Researcher: How does a binder grip a surface where charged side chains lie among aromatic rings, so that close packing also has to satisfy polar groups? The target is a DUF3465 domain-containing protein from an Acetobacteraceae bacterium, and the design is a 94-residue minibinder.

Target: MAVEMPANCDNSAFLKEEASNAQNYFQRRAPDMPVHICGEVTRTFPAKKTRSGRHFYFLLNIVPHKAIRIVVNLDEMQNHRPYIRVGDRVEVQGRYYYDNPHSQGVDWTHHGTSQKWGWPGFVAVNGQKFD

Starting binder: QDEFDDYFDTVPFDPYAYLPYYEAYLRQNGRSPRDRRLFREFLEFARSPLFYDFLRQQFERRAEYGEEISNDEMRRQAEEDFSRAFERFRRERQ

This is the structural model for those sequences.
């Protein structure tokens, strides 16, 4: 399945959709939103083994006082795993999900898991891309 | 250390932001949105450990199933979990 991603970081487009989801959570069956956002890492969390692999998590501050939880599937990274620290500049492409204010974030920050579609998710840390 | 406990403090807590769960509960149970006593019970529930555990449950489900669970299925399960937790809260306070 081909998926269109914003070609460049576009925090404004993300914020518009995030506001819409907060208002319309129970009224929409909209598909997950592909996003391309960037900012500074303000907090990291310990990696955790899940059903789909070992996940690493951090908060990405995309505008003043707005941080979004980012999920990295370390087992899906093709060659090297990113090392991400507080203060790093990070750019992500992935899927925005919103369940409630305390359960939202961006995942699928890696290449597609099927040869059938080219999901272009990635994490770039201080300019170095991982996918 | 528990990721949800650490994460919870990074997002402001506002019981009114969870009204969609309460509104779904009202619809599912044929309850009036003008029932002020029930609404007060919801607000008390939102400040209780049972609601905190409910929020943890939703967070952990997303974390565990991540990319493999649909938003519709997440919502359906969350509404079922909310109803169960809220009904337990109400029962235990009688």

Modeller: Every structure and outcome here is computed, and none has been confirmed by experiment.

Researcher: The first round is R62Y, in the binder's fourth helix. Would it be preferred over the starting baseline?

Modeller: No, the baseline is predicted to bind better. Binder Arg62 packs against target Tyr97 and forms a salt bridge with Asp99, despite the target's positive Arg95 nearby. Tyrosine keeps the packing and hydrogen-bonds to target Arg95 and Asp107, but these bonds apparently cannot replace the charge pair.

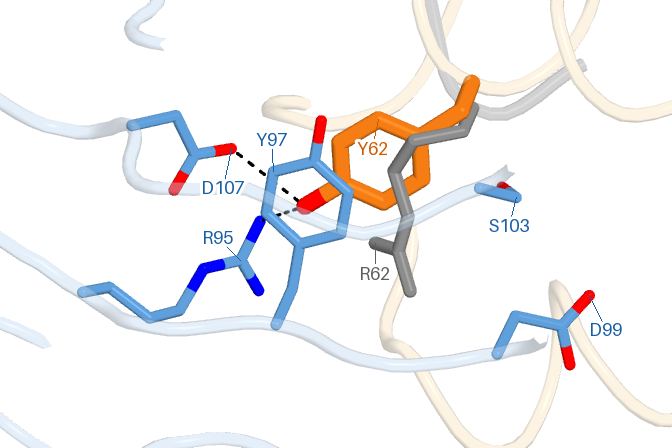
R62Y, with the old side chain gray, the new one orange, and target residues including Arg95, Asp99 and Asp107 blue. Throughout, dashed lines are the polar contacts of just the one model drawn; the description keeps to bonds found in a majority of the models.

Researcher: Does R62A disrupt association with the target?

Modeller: Yes, predicted association weakens. Alanine still touches target Tyr97 and removes the like charge beside Arg95, but it gives up the bridge to Asp99. That attraction seems to outweigh the repulsion.

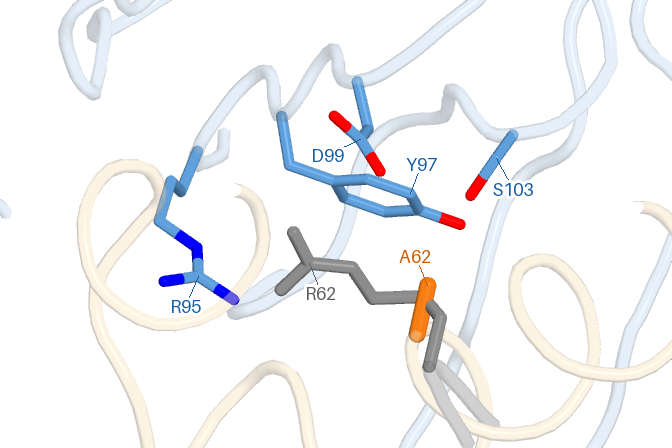
R62A beside target Arg95, Tyr97 and Asp99.

Researcher: True or false: R62M would cost the binder some binding.

Modeller: True, and the predicted loss is large. Methionine offers length without charge, meeting target Tyr97 but forming no salt bridge. The contacts do not explain why the penalty exceeds alanine's.

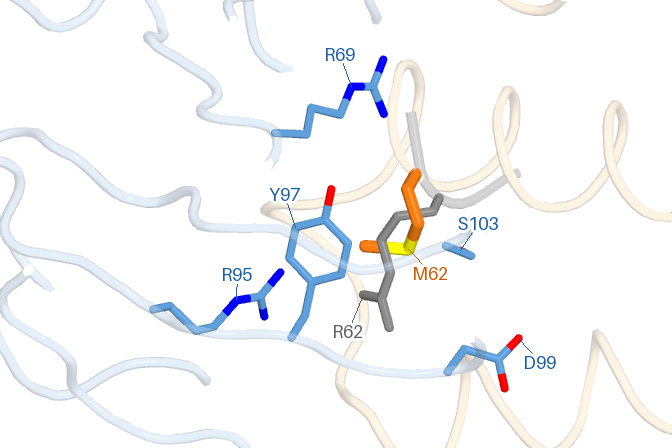
R62M among target Arg69, Arg95, Tyr97 and Asp99.

Researcher: Would A63I, one position along, be preferred over the baseline?

Modeller: No, neither is predicted to bind better. Binder Ala63 only grazes target Thr50, His55, Tyr57 and Arg69. Isoleucine reaches far enough to rest against the Tyr57 ring, but added hydrophobic contact alone seems to earn nothing.

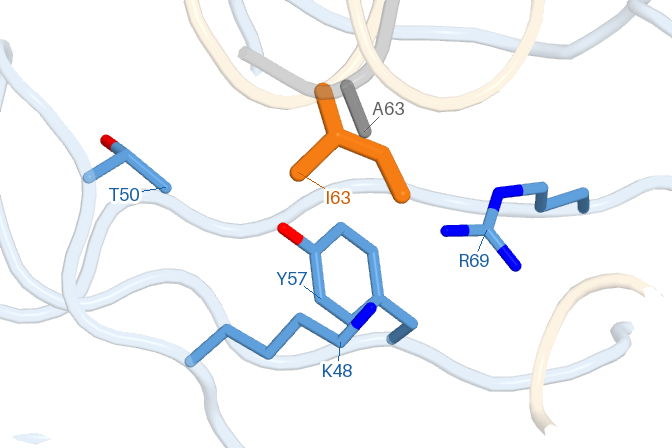
A63I near target Lys48, Thr50, Tyr57 and Arg69.

Researcher: Does A63Q disrupt association?

Modeller: No, predicted association improves, and this becomes the baseline. Glutamine also lies against target Tyr57, and it adds a hydrogen bond to target Lys48. An amide probably suits these polar surroundings better than a hydrocarbon does. Elsewhere, binder Glu68 gains a salt bridge with target Arg51.

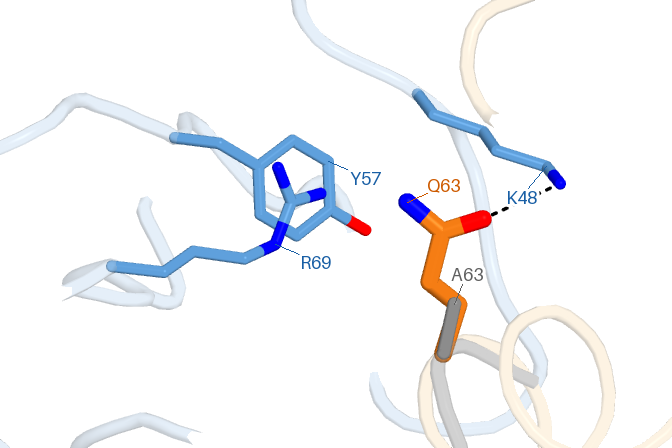
A63Q with target Lys48, Tyr57 and Arg69.

Researcher: True or false: L19N, in the second helix, would cost some binding.

Modeller: False, predicted binding is retained. Neither leucine nor asparagine keeps a consistent contact with the target, which may explain the tolerance, although some backbone hydrogen bonds disappear elsewhere. With no gain, leucine stays.

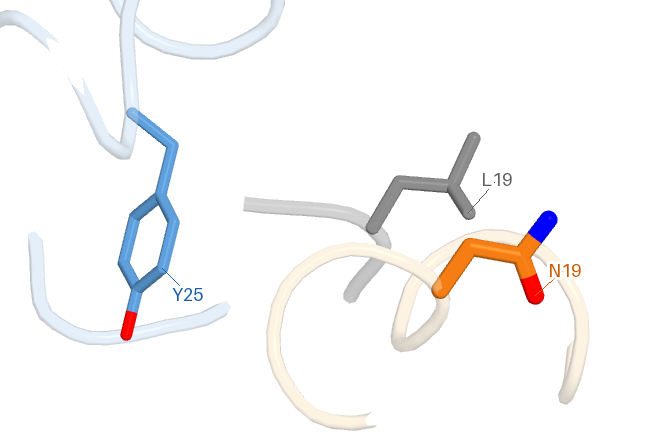
L19N shown with target Tyr25.

Researcher: Would N71M, in the fifth helix, be preferred for engaging the target?

Modeller: No, modelled binding is about equal, so asparagine remains. Binder Asn71 hydrogen-bonds to target Asp32 and Arg95 and to the backbone of Pro31 and Tyr96. Methionine trades that network for packing against target Tyr97 and Tyr98, perhaps an even exchange.

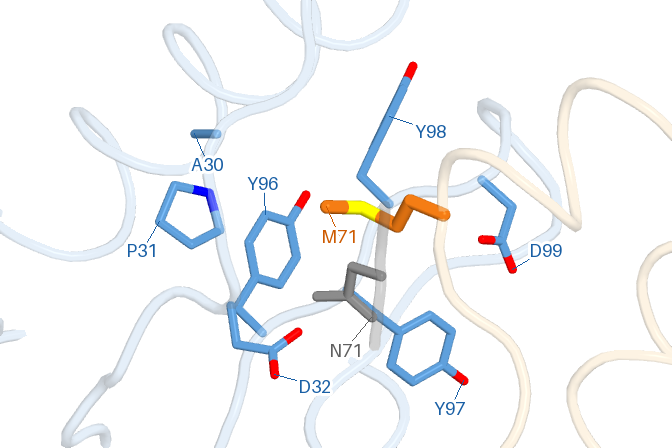
N71M among target Pro31, Asp32, Tyr96, Tyr97 and Tyr98.

Researcher: Does R61D, in the fourth helix, disrupt association?

Modeller: No, association is predicted to strengthen, and R61D joins A63Q in the baseline. Neither residue at 61 has a lasting target contact, so the effect looks indirect. Binder Gln63 now hydrogen-bonds to target Tyr57 and Arg69, while binder Tyr21 gains packing with target Tyr25 and loses its hydrogen bond to target Asn100. A more negative helix may suit this arginine-rich site, but the contacts do not establish that.

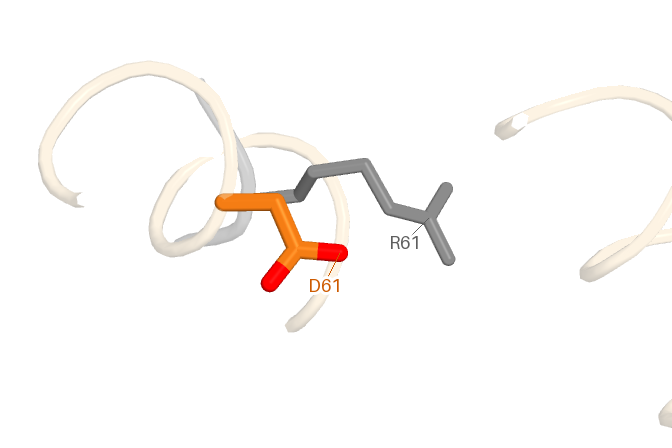
R61D, with no target residue near enough to be drawn.

Researcher: True or false: R62Y would cost binding on this new baseline.

Modeller: True, predicted binding falls sharply. Binder Arg62 now forms salt bridges with both Asp99 and Asp107 of the target. Tyrosine touches target Tyr97 and hydrogen-bonds to Asp107 but supplies neither bridge, which plausibly explains why it costs more than before.

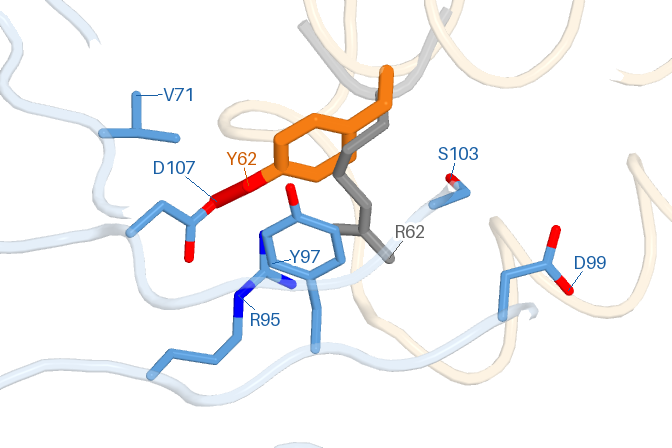
R62Y with target Arg95, Tyr97, Asp99 and Asp107.

Researcher: Would M74Y, in the fifth helix, be preferred over the baseline?

Modeller: No, the two are expected to bind alike. Binder Met74 just brushes target Asp99, and tyrosine packs against it. A ring beside a carboxylate probably offers little without a hydrogen bond, and methionine is kept.

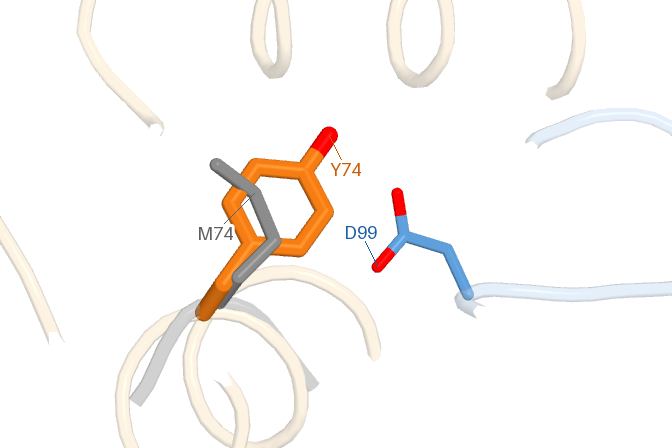
M74Y beside target Asp99.

Researcher: Does E64Y, in the fourth helix, disrupt association?

Modeller: Yes, modelled association suffers. Binder Glu64 lies against target Thr50 and Arg51 and hydrogen-bonds to the Arg51 backbone. Tyrosine retains only the packing with Arg51, and binder Gln63 exchanges its bonds to target Tyr57 and Arg69 for one to Lys48. The bulky ring may fit this target loop poorly.

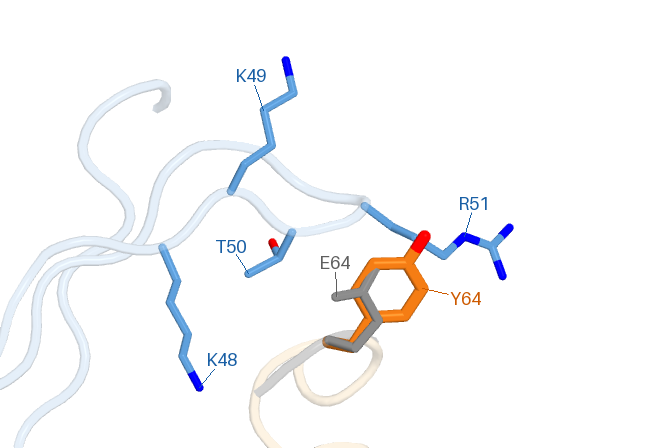
E64Y alongside target Lys48, Lys49, Thr50 and Arg51.

Researcher: True or false: Q63L would cost some binding.

Modeller: True, binding is predicted to drop. Leucine packs against target Tyr57, Arg69 and Val71, but its side chain cannot make glutamine's hydrogen bonds to the first two. As in the isoleucine round, packing alone appears insufficient. Binder Glu3 also loses its salt bridge with target Arg69.

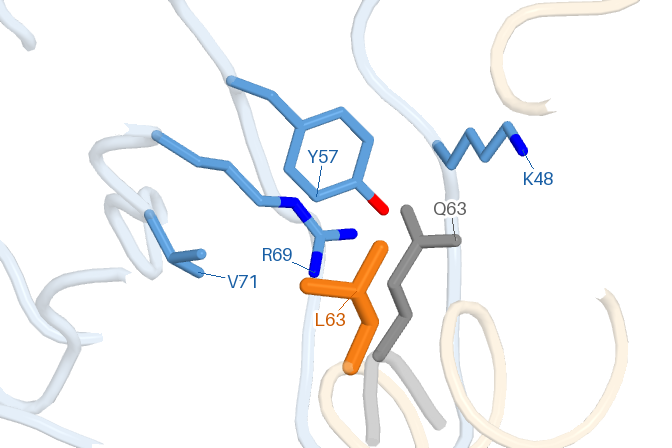
Q63L among target Lys48, Tyr57, Arg69 and Val71.

Researcher: Would V11I, in the loop after the first helix, be preferred?

Modeller: No, neither has a predicted edge, so valine stays. Both pack against target Pro101 and His102 and bond to His102 through their backbone. The extra carbon finds no new partner.

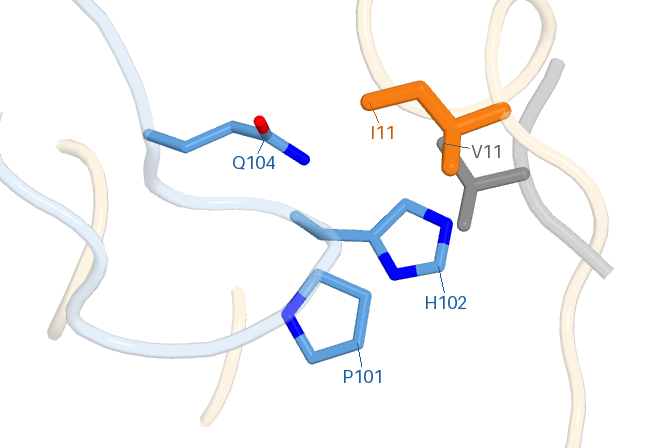
V11I next to target Pro101, His102 and Gln104.

Researcher: Does the neighbouring substitution P12N disrupt association?

Modeller: No, computed association is essentially unaffected, and proline is kept. Binder Pro12 scarcely reaches target His102, and asparagine finds no stable partner. Binder Val11 loses its backbone bond to that histidine while binder Tyr7 gains bonds to target Pro101 and Gln104, changes that may cancel.

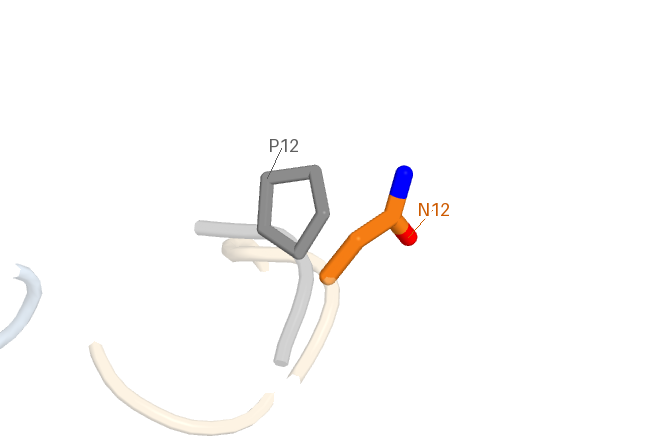
P12N, with no target residue close enough to show.

Researcher: True or false: E64Q would cost some binding.

Modeller: False, predicted binding holds, though without a gain Glu64 stays in the binder. Glutamine preserves the packing with target Thr50 and a hydrogen bond to the Arg51 backbone, both of which tyrosine loses. This suggests that shape and hydrogen bonding matter more here than charge.

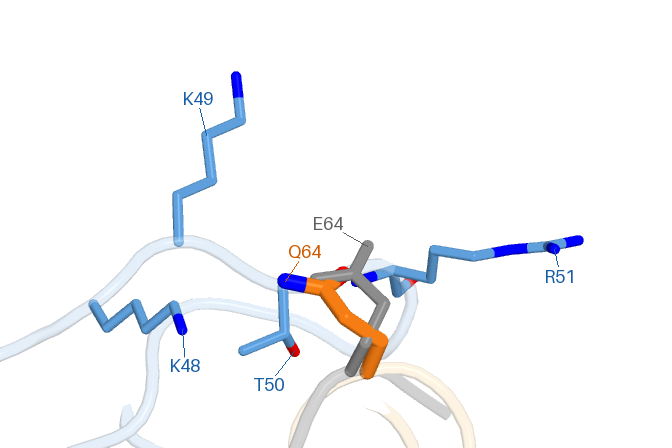
E64Q beside target Lys48, Lys49, Thr50 and Arg51.

Researcher: Would E68D, at the end of the fourth helix, be preferred?

Modeller: No, predicted binding is much the same, and the baseline stands. Binder Glu68 rests against target Arg51 and Ser52, whereas the shorter aspartate forms a salt bridge with that arginine. Either arrangement seems to serve.

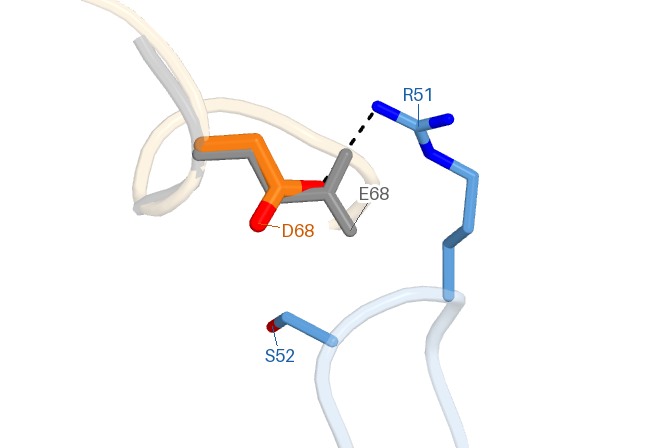
E68D with target Arg51 and Ser52.

Researcher: Does Q63D disrupt association?

Modeller: Yes, association is predicted to weaken. Aspartate gives up target Tyr57 and Arg69 and bonds instead to Thr50, Ser52 and the Arg51 backbone. The binder shifts, and its Ala17 and Tyr21 lose contacts with target Tyr25. Polarity alone seems inadequate, perhaps because aspartate lacks glutamine's reach and hydrogen-bond donor.

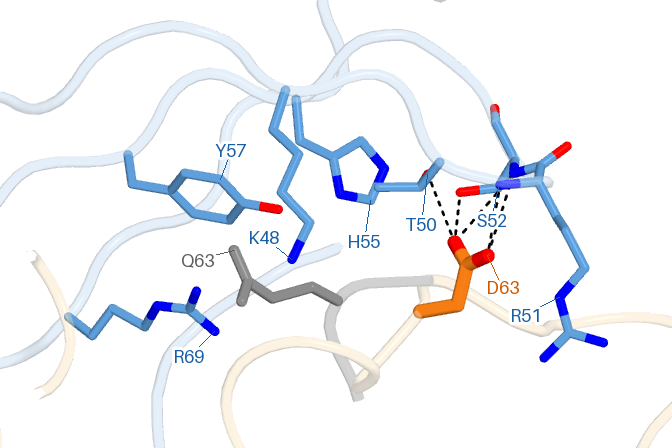
Q63D among target Thr50, Arg51, Ser52, Tyr57 and Arg69.

Researcher: Which design comes out best overall?

Modeller: The one carrying A63Q and R61D. It is predicted to bind far better than the start, and its interface is modelled with confidence.

Final binder: QDEFDDYFDTVPFDPYAYLPYYEAYLRQNGRSPRDRRLFREFLEFARSPLFYDFLRQQFEDRQEYGEEISNDEMRRQAEEDFSRAFERFRRERQ

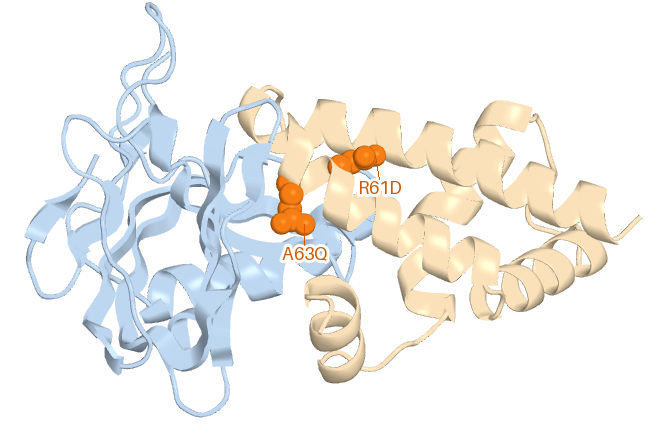
The final complex, with the target pale blue, the binder pale orange, and the side chains changed by R61D and A63Q as orange spheres.

Researcher: What does this target want from a binder?

Modeller: The predictions favor a closely matched polar face on the binder's fourth helix. That means arginine at 62 to pair with target Asp99 and Asp107, glutamine at 63 to pack and hydrogen-bond with target Tyr57 and Arg69, and glutamate or glutamine at 64 for the backbone of target Arg51. Aspartate is favored over arginine at 61, even without direct contact.

The modelled interface also uses binder Glu67 against target His55, Asn73 and Trp108, and binder Tyr7, Phe8, Phe13 and Tyr18 around target His102, although no substitution tests these. The changes tried at binder positions 11, 12, 19, 68, 71 and 74 make little difference. The predictions argue against neutral replacements at 62, leucine or aspartate in place of glutamine at 63, and tyrosine at 64.